Client: Which surface of the target, a cold-shock protein, does this antibody Fv cover?

Consultant: It covers a strand face bearing exposed aromatic side chains, along with neighbouring loops rich in arginine and lysine. All structures and changes in binding discussed here are computed, not measured.

Client: The target sequence is: MATGTVKWFNATKGFGFIQPDAGGADVFVHISAVERAGLRSLADGQKVSYEVEQDRRTGKSSAGNLQAI

The starting design is: VH: QVQLVQSGAEVKKPGSSVKVSCKASGGISDVPLDSWVRQAPGQGLEWMGGILNIDGDTNYAQKFQGRVTITADESTSTAYMELSSLRSEDTAVYYCAREYIYQDEKRFWGQGTLVTVSS VL: DIVMTQSPDSLAVSLGERATINCKSSQSLYDSLYGKNGLAWYQQKPGQPPKLLIYWASSRKSGVPDRFSGSGSGTDFTLTISSLQAEDVAVYYCQQYYLVRRTFGQGTKVEIK

Here is the predicted structure of the unmutated complex.
């Protein structure tokens, strides 16, 4: 489990980025993970917990098991 | 619906470069990946590379690494593929294709651009 | 890169008969993040761009006739046309999209016997 702060999220484009509290590269978050968490969107500066998952189809790490905190 | 329209056919000499454009109209709420696929006469489909439109990150097939450059201009909704050091075996129809990462059946193809490399 | 190998390279089938095309990948296409295999089937007719038939190995794209079905998992996949029609004469390609660097099979030409 990791925690971080939403850097930005664009609901029209359907994705955004989380700045990890532990540092390192920003973590991609797709709107489908936001919806699975029961949320419609994320706000800039919002605190979240998540798990880092490797998405082979994009070559990017992405946020799973997202929760607002 | 998404439509992809490519630039017109080109005739090029060996050793030169070609840049093919692909303009998208329409769109859906998802992450687009724009790919380039070529097909030499009588041959199969060959994936060349793609650009992920969230951060402009590019990935190229090993065969084309060093010769192909894929770019995108978000303000005009246009992707480009440039192939350098052209050889006669690069004669092919070049397709742009768009997939939407989280809507797996949403895949769209341009009409194709014939590039002929001859002296 | 993942190598995709189709068999046969060409096949002739009588109208109304079953056509079967196999596709093998050099590594498993099972994506545990999605619980599915990153494998698509395309149809291409002369002078046209490819047309998606099947995604996630077995899901039929909306508007594709029921006679087209995909099956398999891991490294072995099959496209089946249960009752070949005249309009099904085309070249068929499998494509893996399990990795960001996609690859196509070499294609299988389907003709009427």
């Amino acid at each position: 489990m990791a925690t971080g702060t939403v850097k930005w999220f664009n609901a029209t484009k359907g994705f955004g980025f989380i700045q990890p509290d532990a540092g390192g590269a920003d973590v991609f978050v797709h709107i489908s993970a936001v919806e699975r968490a029961g949320l419609r969107s994320l706000a800039d500066g919002q605190k979240v917990s998540y798990e880092v998952e490797q998405d082979r189809r994009t070559g990017k790490s992405s946020a799973g098991n997202l929760q607002a905190i | 619906q998404v439509q992809l329209v490519q630039s017109g056919a080109e005739v090029k000499k060996p050793g030169s470069s070609v840049k093919v454009s692909c303009k998208a109209s329409g769109g859906i709420s998802d992450v687009p990946l724009d790919s380039w696929v070529r097909q030499a006469p009588g041959q199969g489909l060959e994936w060349m590379g793609g650009i992920l439109n969230i951060d402009g990150d590019t990935n190229y097939a090993q065969k084309f690494q060093g010769r192909v450059t894929i770019t995108a201009d978000e303000s005009t909704s246009t992707a480009y593929m440039e192939l350098s050091s052209l050889r006669s075996e690069d004669t092919a129809v070049y397709y742009c294709a768009r997939e939407y990462i989280y809507q797996d059946e949403k895949r769209f193809w341009g009409q194709g651009t014939l590039v002929t490399v001859s002296s | 890169d993942i190598v995709m190998t189709q068999s046969p390279d060409s096949l002739a089938v009588s109208l109304g008969e079953r056509a079967t095309i196999n596709c093998k990948s050099s590594q498993s296409l099972y994506d545990s993040l999605y619980g599915k295999n990153g494998l698509a089937w395309y149809q291409q007719k002369p002078g046209q761009p490819p047309k998606l038939l099947i995604y996630w190995a077995s899901s039929r794209k909306s508007g594709v006739p029921d006679r087209f079905s995909g099956s398999g998992s891991g490294t072995d996949f099959t496209l089946t046309i249960s009752s070949l029609q005249a309009e099904d004469v085309a070249v068929y390609y499998c494509q893996q999209y399990y990795l960001v660097r996609r690859t196509f099979g070499q294609g299988t030409k389907v003709e009427i016997k």

Consultant: I mark the binder's heavy and light chains H: and L:, numbering each sequentially. Residues without a prefix belong to the target.

Client: How would you classify the effect of H:L52Q, in CDR-H2, on binding?

Consultant: Predicted essentially unchanged, so the parent sequence stays. H:Leu52 rests against Lys60, whereas glutamine touches Thr58 and hydrogen-bonds to its backbone. That gain may be offset by losses elsewhere, including the salt bridge from framework H:Glu74 to Lys13.

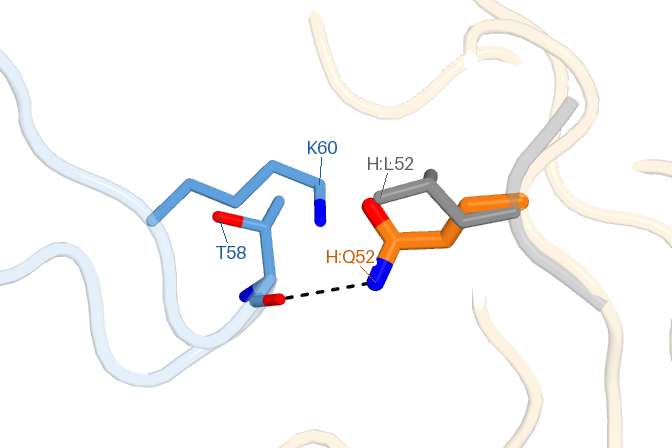
H:L52Q beside Thr58 and Lys60, with the old binder overlaid on the new pose, the old side chain gray, the new one orange and target residues blue. Here and below, any dashes link polar atoms that lie close in one sampled model; the text follows the consensus of the predictions, so the two can differ.

Client: What does H:P32Y, in CDR-H1, do to the strength of the complex?

Consultant: It strengthens it greatly in the prediction, and joins the parent sequence. Neither proline nor tyrosine makes lasting contact with the target. H:Leu52 gains contact with Thr58, while salt bridges to Lys13 and Arg57 disappear, which hardly explains the gain. Replacing the rigid proline may let the loop settle differently.

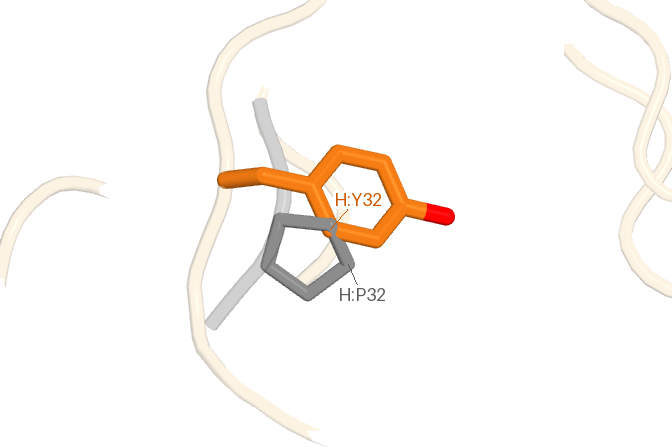
H:P32Y, with no target residue near enough to draw.

Client: So if I introduce H:Y102N in CDR-H3, does binding go down?

Consultant: Yes, it is predicted to drop, so H:Tyr102 stays. Its ring lies against Phe28 and His30. Asparagine still touches His30 and hydrogen-bonds to it, but loses Phe28. A small polar group seems a poor replacement for a broad ring on this aromatic surface.

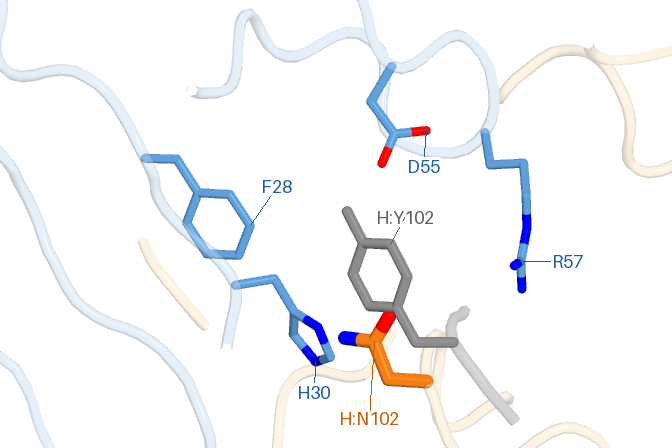
H:Y102N with target Phe28, His30, Asp55 and Arg57.

Client: Would H:D30W+L:R102E strengthen the binder's grip?

Consultant: No, the predicted grip is far weaker, and neither is kept. In CDR-H1, H:Asp30 hydrogen-bonds to His30; tryptophan lies against Lys13 and Gly14 instead. In CDR-L3, L:Arg102 hydrogen-bonds to the Arg57 backbone; glutamate forms a salt bridge with that residue. H:Ile101 and L:Tyr34 also lose their hydrogen bonds to Arg57. Charge pairing may not repay the disrupted bonds, though either substitution could be responsible.

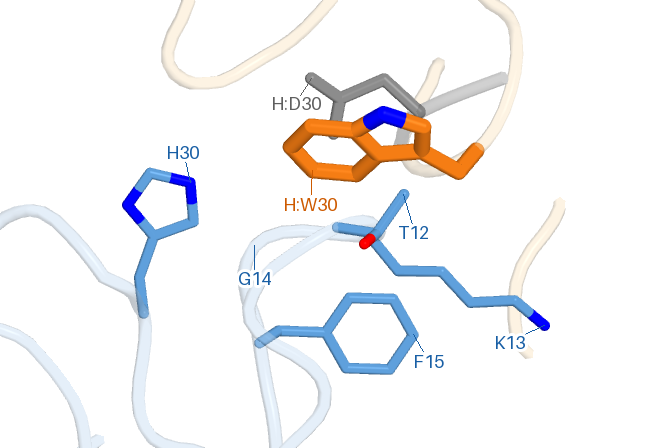
H:D30W near Lys13, Gly14 and His30, with the old binder overlaid on the new pose.

Client: Is the CDR-H3 variant H:E99N+H:Y102V predicted to be the better binder?

Consultant: No, predicted worse, so both are dropped. H:Glu99 only grazes Arg57, and asparagine has no stable contact. H:Val102 keeps His30 but loses Phe28, as asparagine does there. That again suggests the ring matters, although removing the negative charge near Arg57 could contribute.

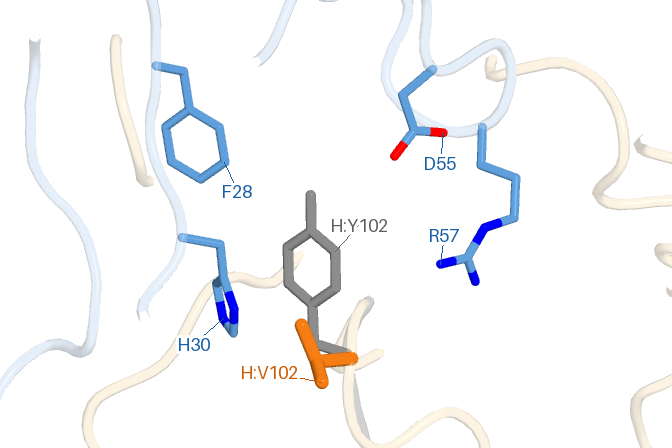
H:Y102V with target Phe28, His30, Asp55 and Arg57.

Client: How would you classify H:I101W, also in CDR-H3?

Consultant: Predicted binding decreases, so isoleucine stays. Both residues touch Thr58 and hydrogen-bond to Arg57 through their backbone. Tryptophan also leans on Arg57, but L:Tyr34 loses its hydrogen bond there, and L:Leu99 and L:Val100 lose packing against Arg56 and Arg57 respectively. The large ring probably disturbs the light chain's fit around this loop.

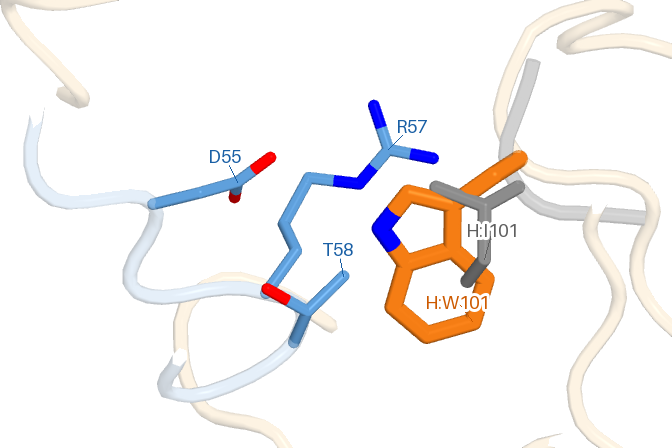
H:I101W with target Asp55, Arg57 and Thr58.

Client: What does H:V31I, in CDR-H1, do to the complex?

Consultant: It is predicted to strengthen it, and enters the parent sequence. Valine touches Phe15 and Phe28, isoleucine only Phe28. The extra carbon might fit that nonpolar surface more snugly, but the contacts alone do not explain the improvement.

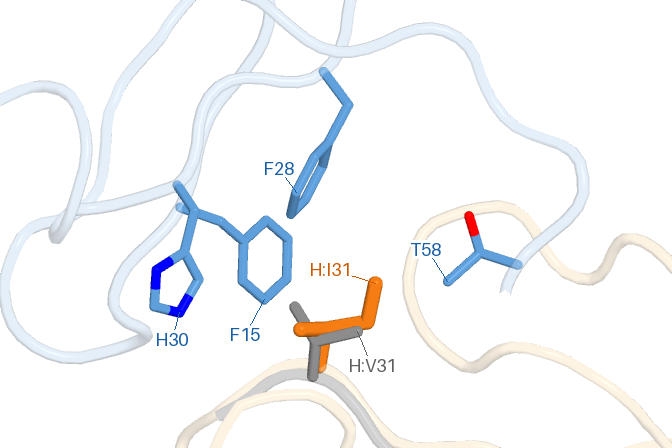
H:V31I with target Phe15, Phe28, His30 and Thr58.

Client: If I introduce H:D30Y+H:D104Y, does binding go down?

Consultant: Yes, predicted binding drops sharply, and neither is retained. H:Tyr30 exchanges the His30 hydrogen bond for contact with Lys13. In CDR-H3, H:Asp104 has no persistent contact, and tyrosine merely brushes Arg57. H:Ile54 also loses Phe15 and Phe28. Both designs with a bulky ring replacing H:Asp30 fare badly, suggesting aspartate suits the site, but neither isolates that substitution.

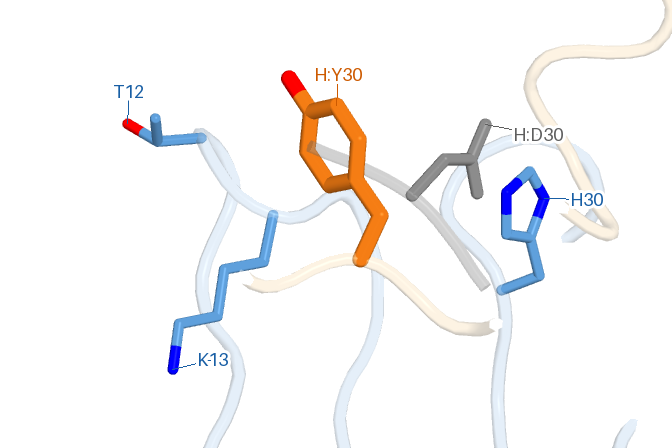
H:D30Y with target Thr12, Lys13 and His30.

Client: Would L:Y98F, in CDR-L3, strengthen the grip?

Consultant: No, predicted binding stays roughly where it is, and the parent sequence keeps tyrosine. Phenylalanine still lies against Arg56 but lacks the hydrogen bond to it. The hydroxyl therefore appears to add little.

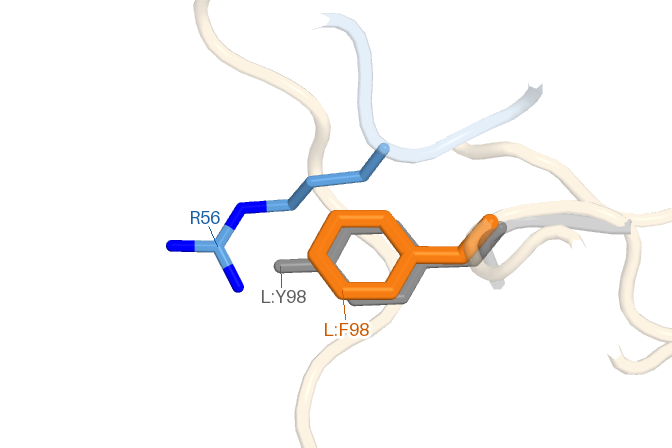
L:Y98F beside target Arg56.

Client: Is H:I54L, in CDR-H2, predicted to bind better?

Consultant: No, predicted worse, so it is set aside. Both side chains touch Phe15, Phe17 and Phe28, and H:Ile31 even gains Phe15, so the contacts offer no explanation. Isoleucine branches closer to the backbone, which may match these rings better.

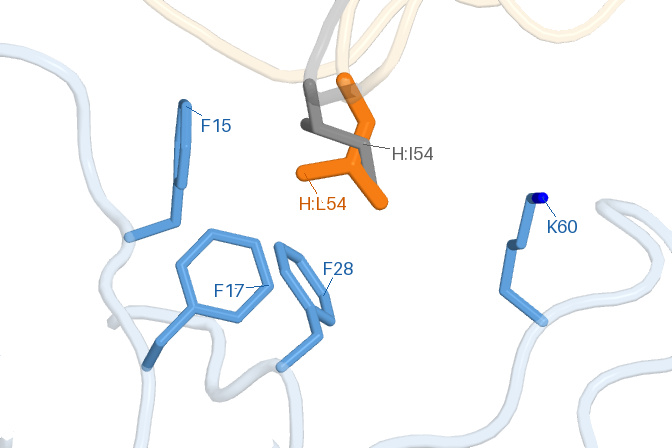
H:I54L with target Phe15, Phe17, Phe28 and Lys60.

Client: How would you classify H:I31Y+L:D31E?

Consultant: Predicted binding decreases, and the parent sequence stands. H:Tyr31 keeps Phe28 and adds Thr58. In CDR-L1, L:Asp31 sits near the like-charged Asp55, while glutamate reaches Arg56 for a salt bridge. Both look favourable, but L:Tyr97 loses Arg57 as contacts there rearrange. Tyrosine may be oversized, though the two effects cannot be separated.

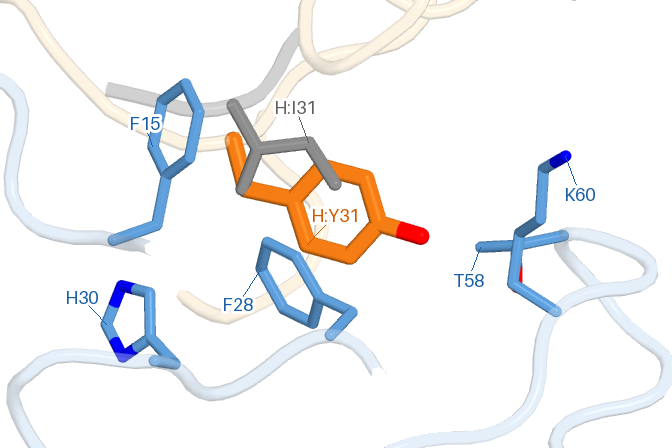
H:I31Y with target Phe15, Phe28, His30, Thr58 and Lys60.

Client: What does H:Q103K+H:R107F, in CDR-H3, do to the strength of the complex?

Consultant: It strengthens it in the prediction, and both carry forward. Neither glutamine nor lysine at H:103 holds a contact. H:Arg107 places a positive charge near Arg57, whereas phenylalanine is neutral and just skims it. H:Ile101 gains packing against Arg57, and L:Tyr98 a backbone hydrogen bond to it. Relieved repulsion is plausible, but the credit belongs to the pair.

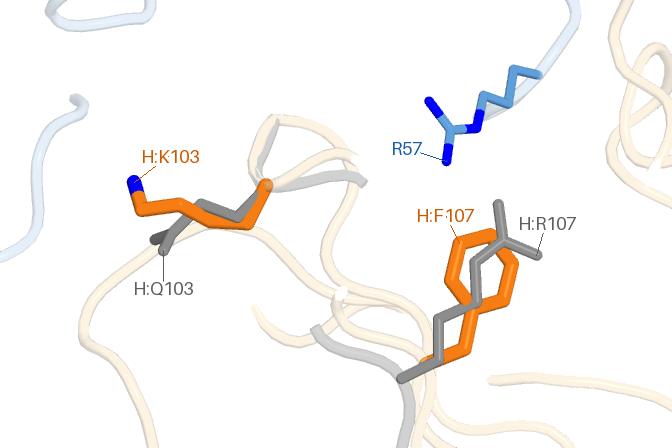
H:R107F and H:Q103K with target Arg57.

Client: So if I introduce H:D57E+H:F107Q, does binding go down?

Consultant: Yes, it is predicted to fall steeply, so both are discarded. In CDR-H2, glutamate preserves H:Asp57's salt bridge to Lys60 and adds packing there. H:Gln107 loses touch with Arg57, and the contacts just gained by H:Ile101 and L:Tyr98 vanish. Glutamine is neutral too, so phenylalanine may offer more than charge removal, or the longer glutamate may shift the fit.

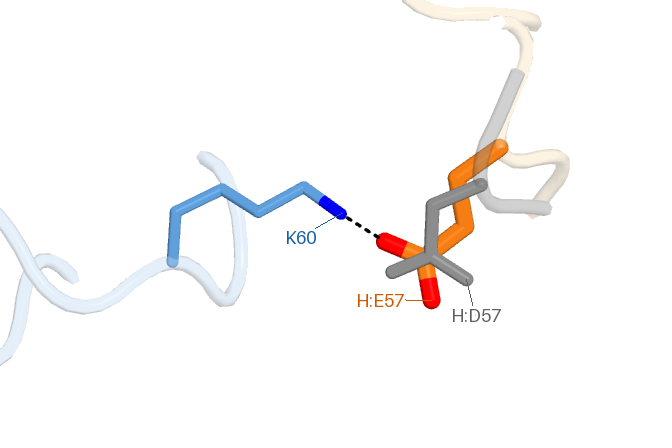
H:D57E beside target Lys60.

Client: Would H:E105G, in CDR-H3, strengthen the grip?

Consultant: No, predicted binding holds about steady, and glutamate stays. Neither residue engages the target consistently, so this side chain seems to contribute little.

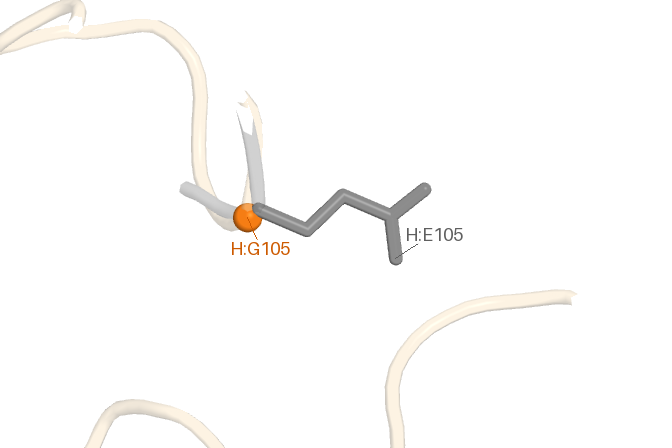
H:E105G, with no target residue within drawing range.

Client: Is H:D55M+L:D31Y predicted to be the better binder?

Consultant: No, predicted far worse, and neither is adopted. In CDR-H2, methionine gives up H:Asp55's salt bridge to Lys60 and touches Phe17. L:Tyr31 removes the like-charge pairing with Asp55, lies against Arg56 and Arg57, and hydrogen-bonds to the Arg57 backbone. However, L:Leu33 loses Glu53 and Asp55, and H:Glu74 loses Lys13. The broken salt bridges or crowding by tyrosine could each be costly.

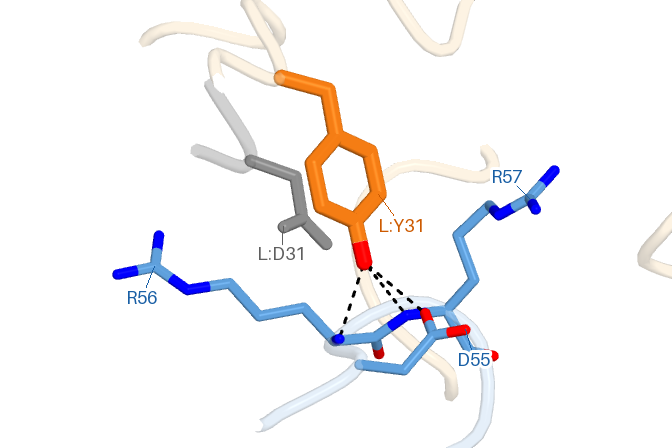
L:D31Y with target Asp55, Arg56 and Arg57.

Client: Which design comes out best overall?

Consultant: The one carrying H:V31I+H:P32Y+H:Q103K+H:R107F. It is predicted to bind far better than the starting design, with a confidently modelled interface.

Its sequence is: VH: QVQLVQSGAEVKKPGSSVKVSCKASGGISDIYLDSWVRQAPGQGLEWMGGILNIDGDTNYAQKFQGRVTITADESTSTAYMELSSLRSEDTAVYYCAREYIYKDEKFFWGQGTLVTVSS VL: DIVMTQSPDSLAVSLGERATINCKSSQSLYDSLYGKNGLAWYQQKPGQPPKLLIYWASSRKSGVPDRFSGSGSGTDFTLTISSLQAEDVAVYYCQQYYLVRRTFGQGTKVEIK

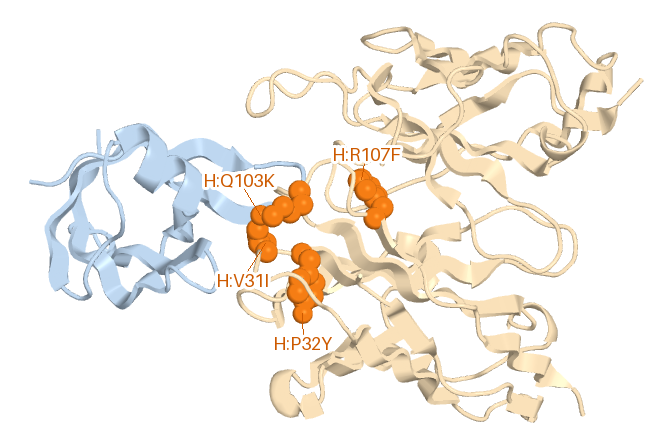
The whole final complex, with the target pale blue, the binder pale orange and side chains that differ from the start as orange spheres.

Client: What does this target want from a binder?

Consultant: The predictions favour well-fitted nonpolar side chains on the aromatic face: H:Ile54 over Phe15, Phe17 and Phe28, H:Ile31 against Phe28, and H:Tyr102 across Phe28 and His30. They also favour tyrosine over proline at H:32, despite its lack of direct contact.

Around Arg56, Arg57 and Thr58, they favour H:Ile101, the backbone hydrogen bonds and the light-chain aromatics, with either tyrosine or phenylalanine at L:98. Less certainly, since these come from paired substitutions, they favour H:Asp30 at His30, H:Asp55 and H:Asp57 at Lys60, and H:Phe107 together with H:Lys103.

They argue against tryptophan at H:101, leucine at H:54, small side chains at H:102 and probably bulky rings at H:30. An added salt bridge or hydrogen bond is no guarantee of better predicted binding, especially when existing contacts are lost.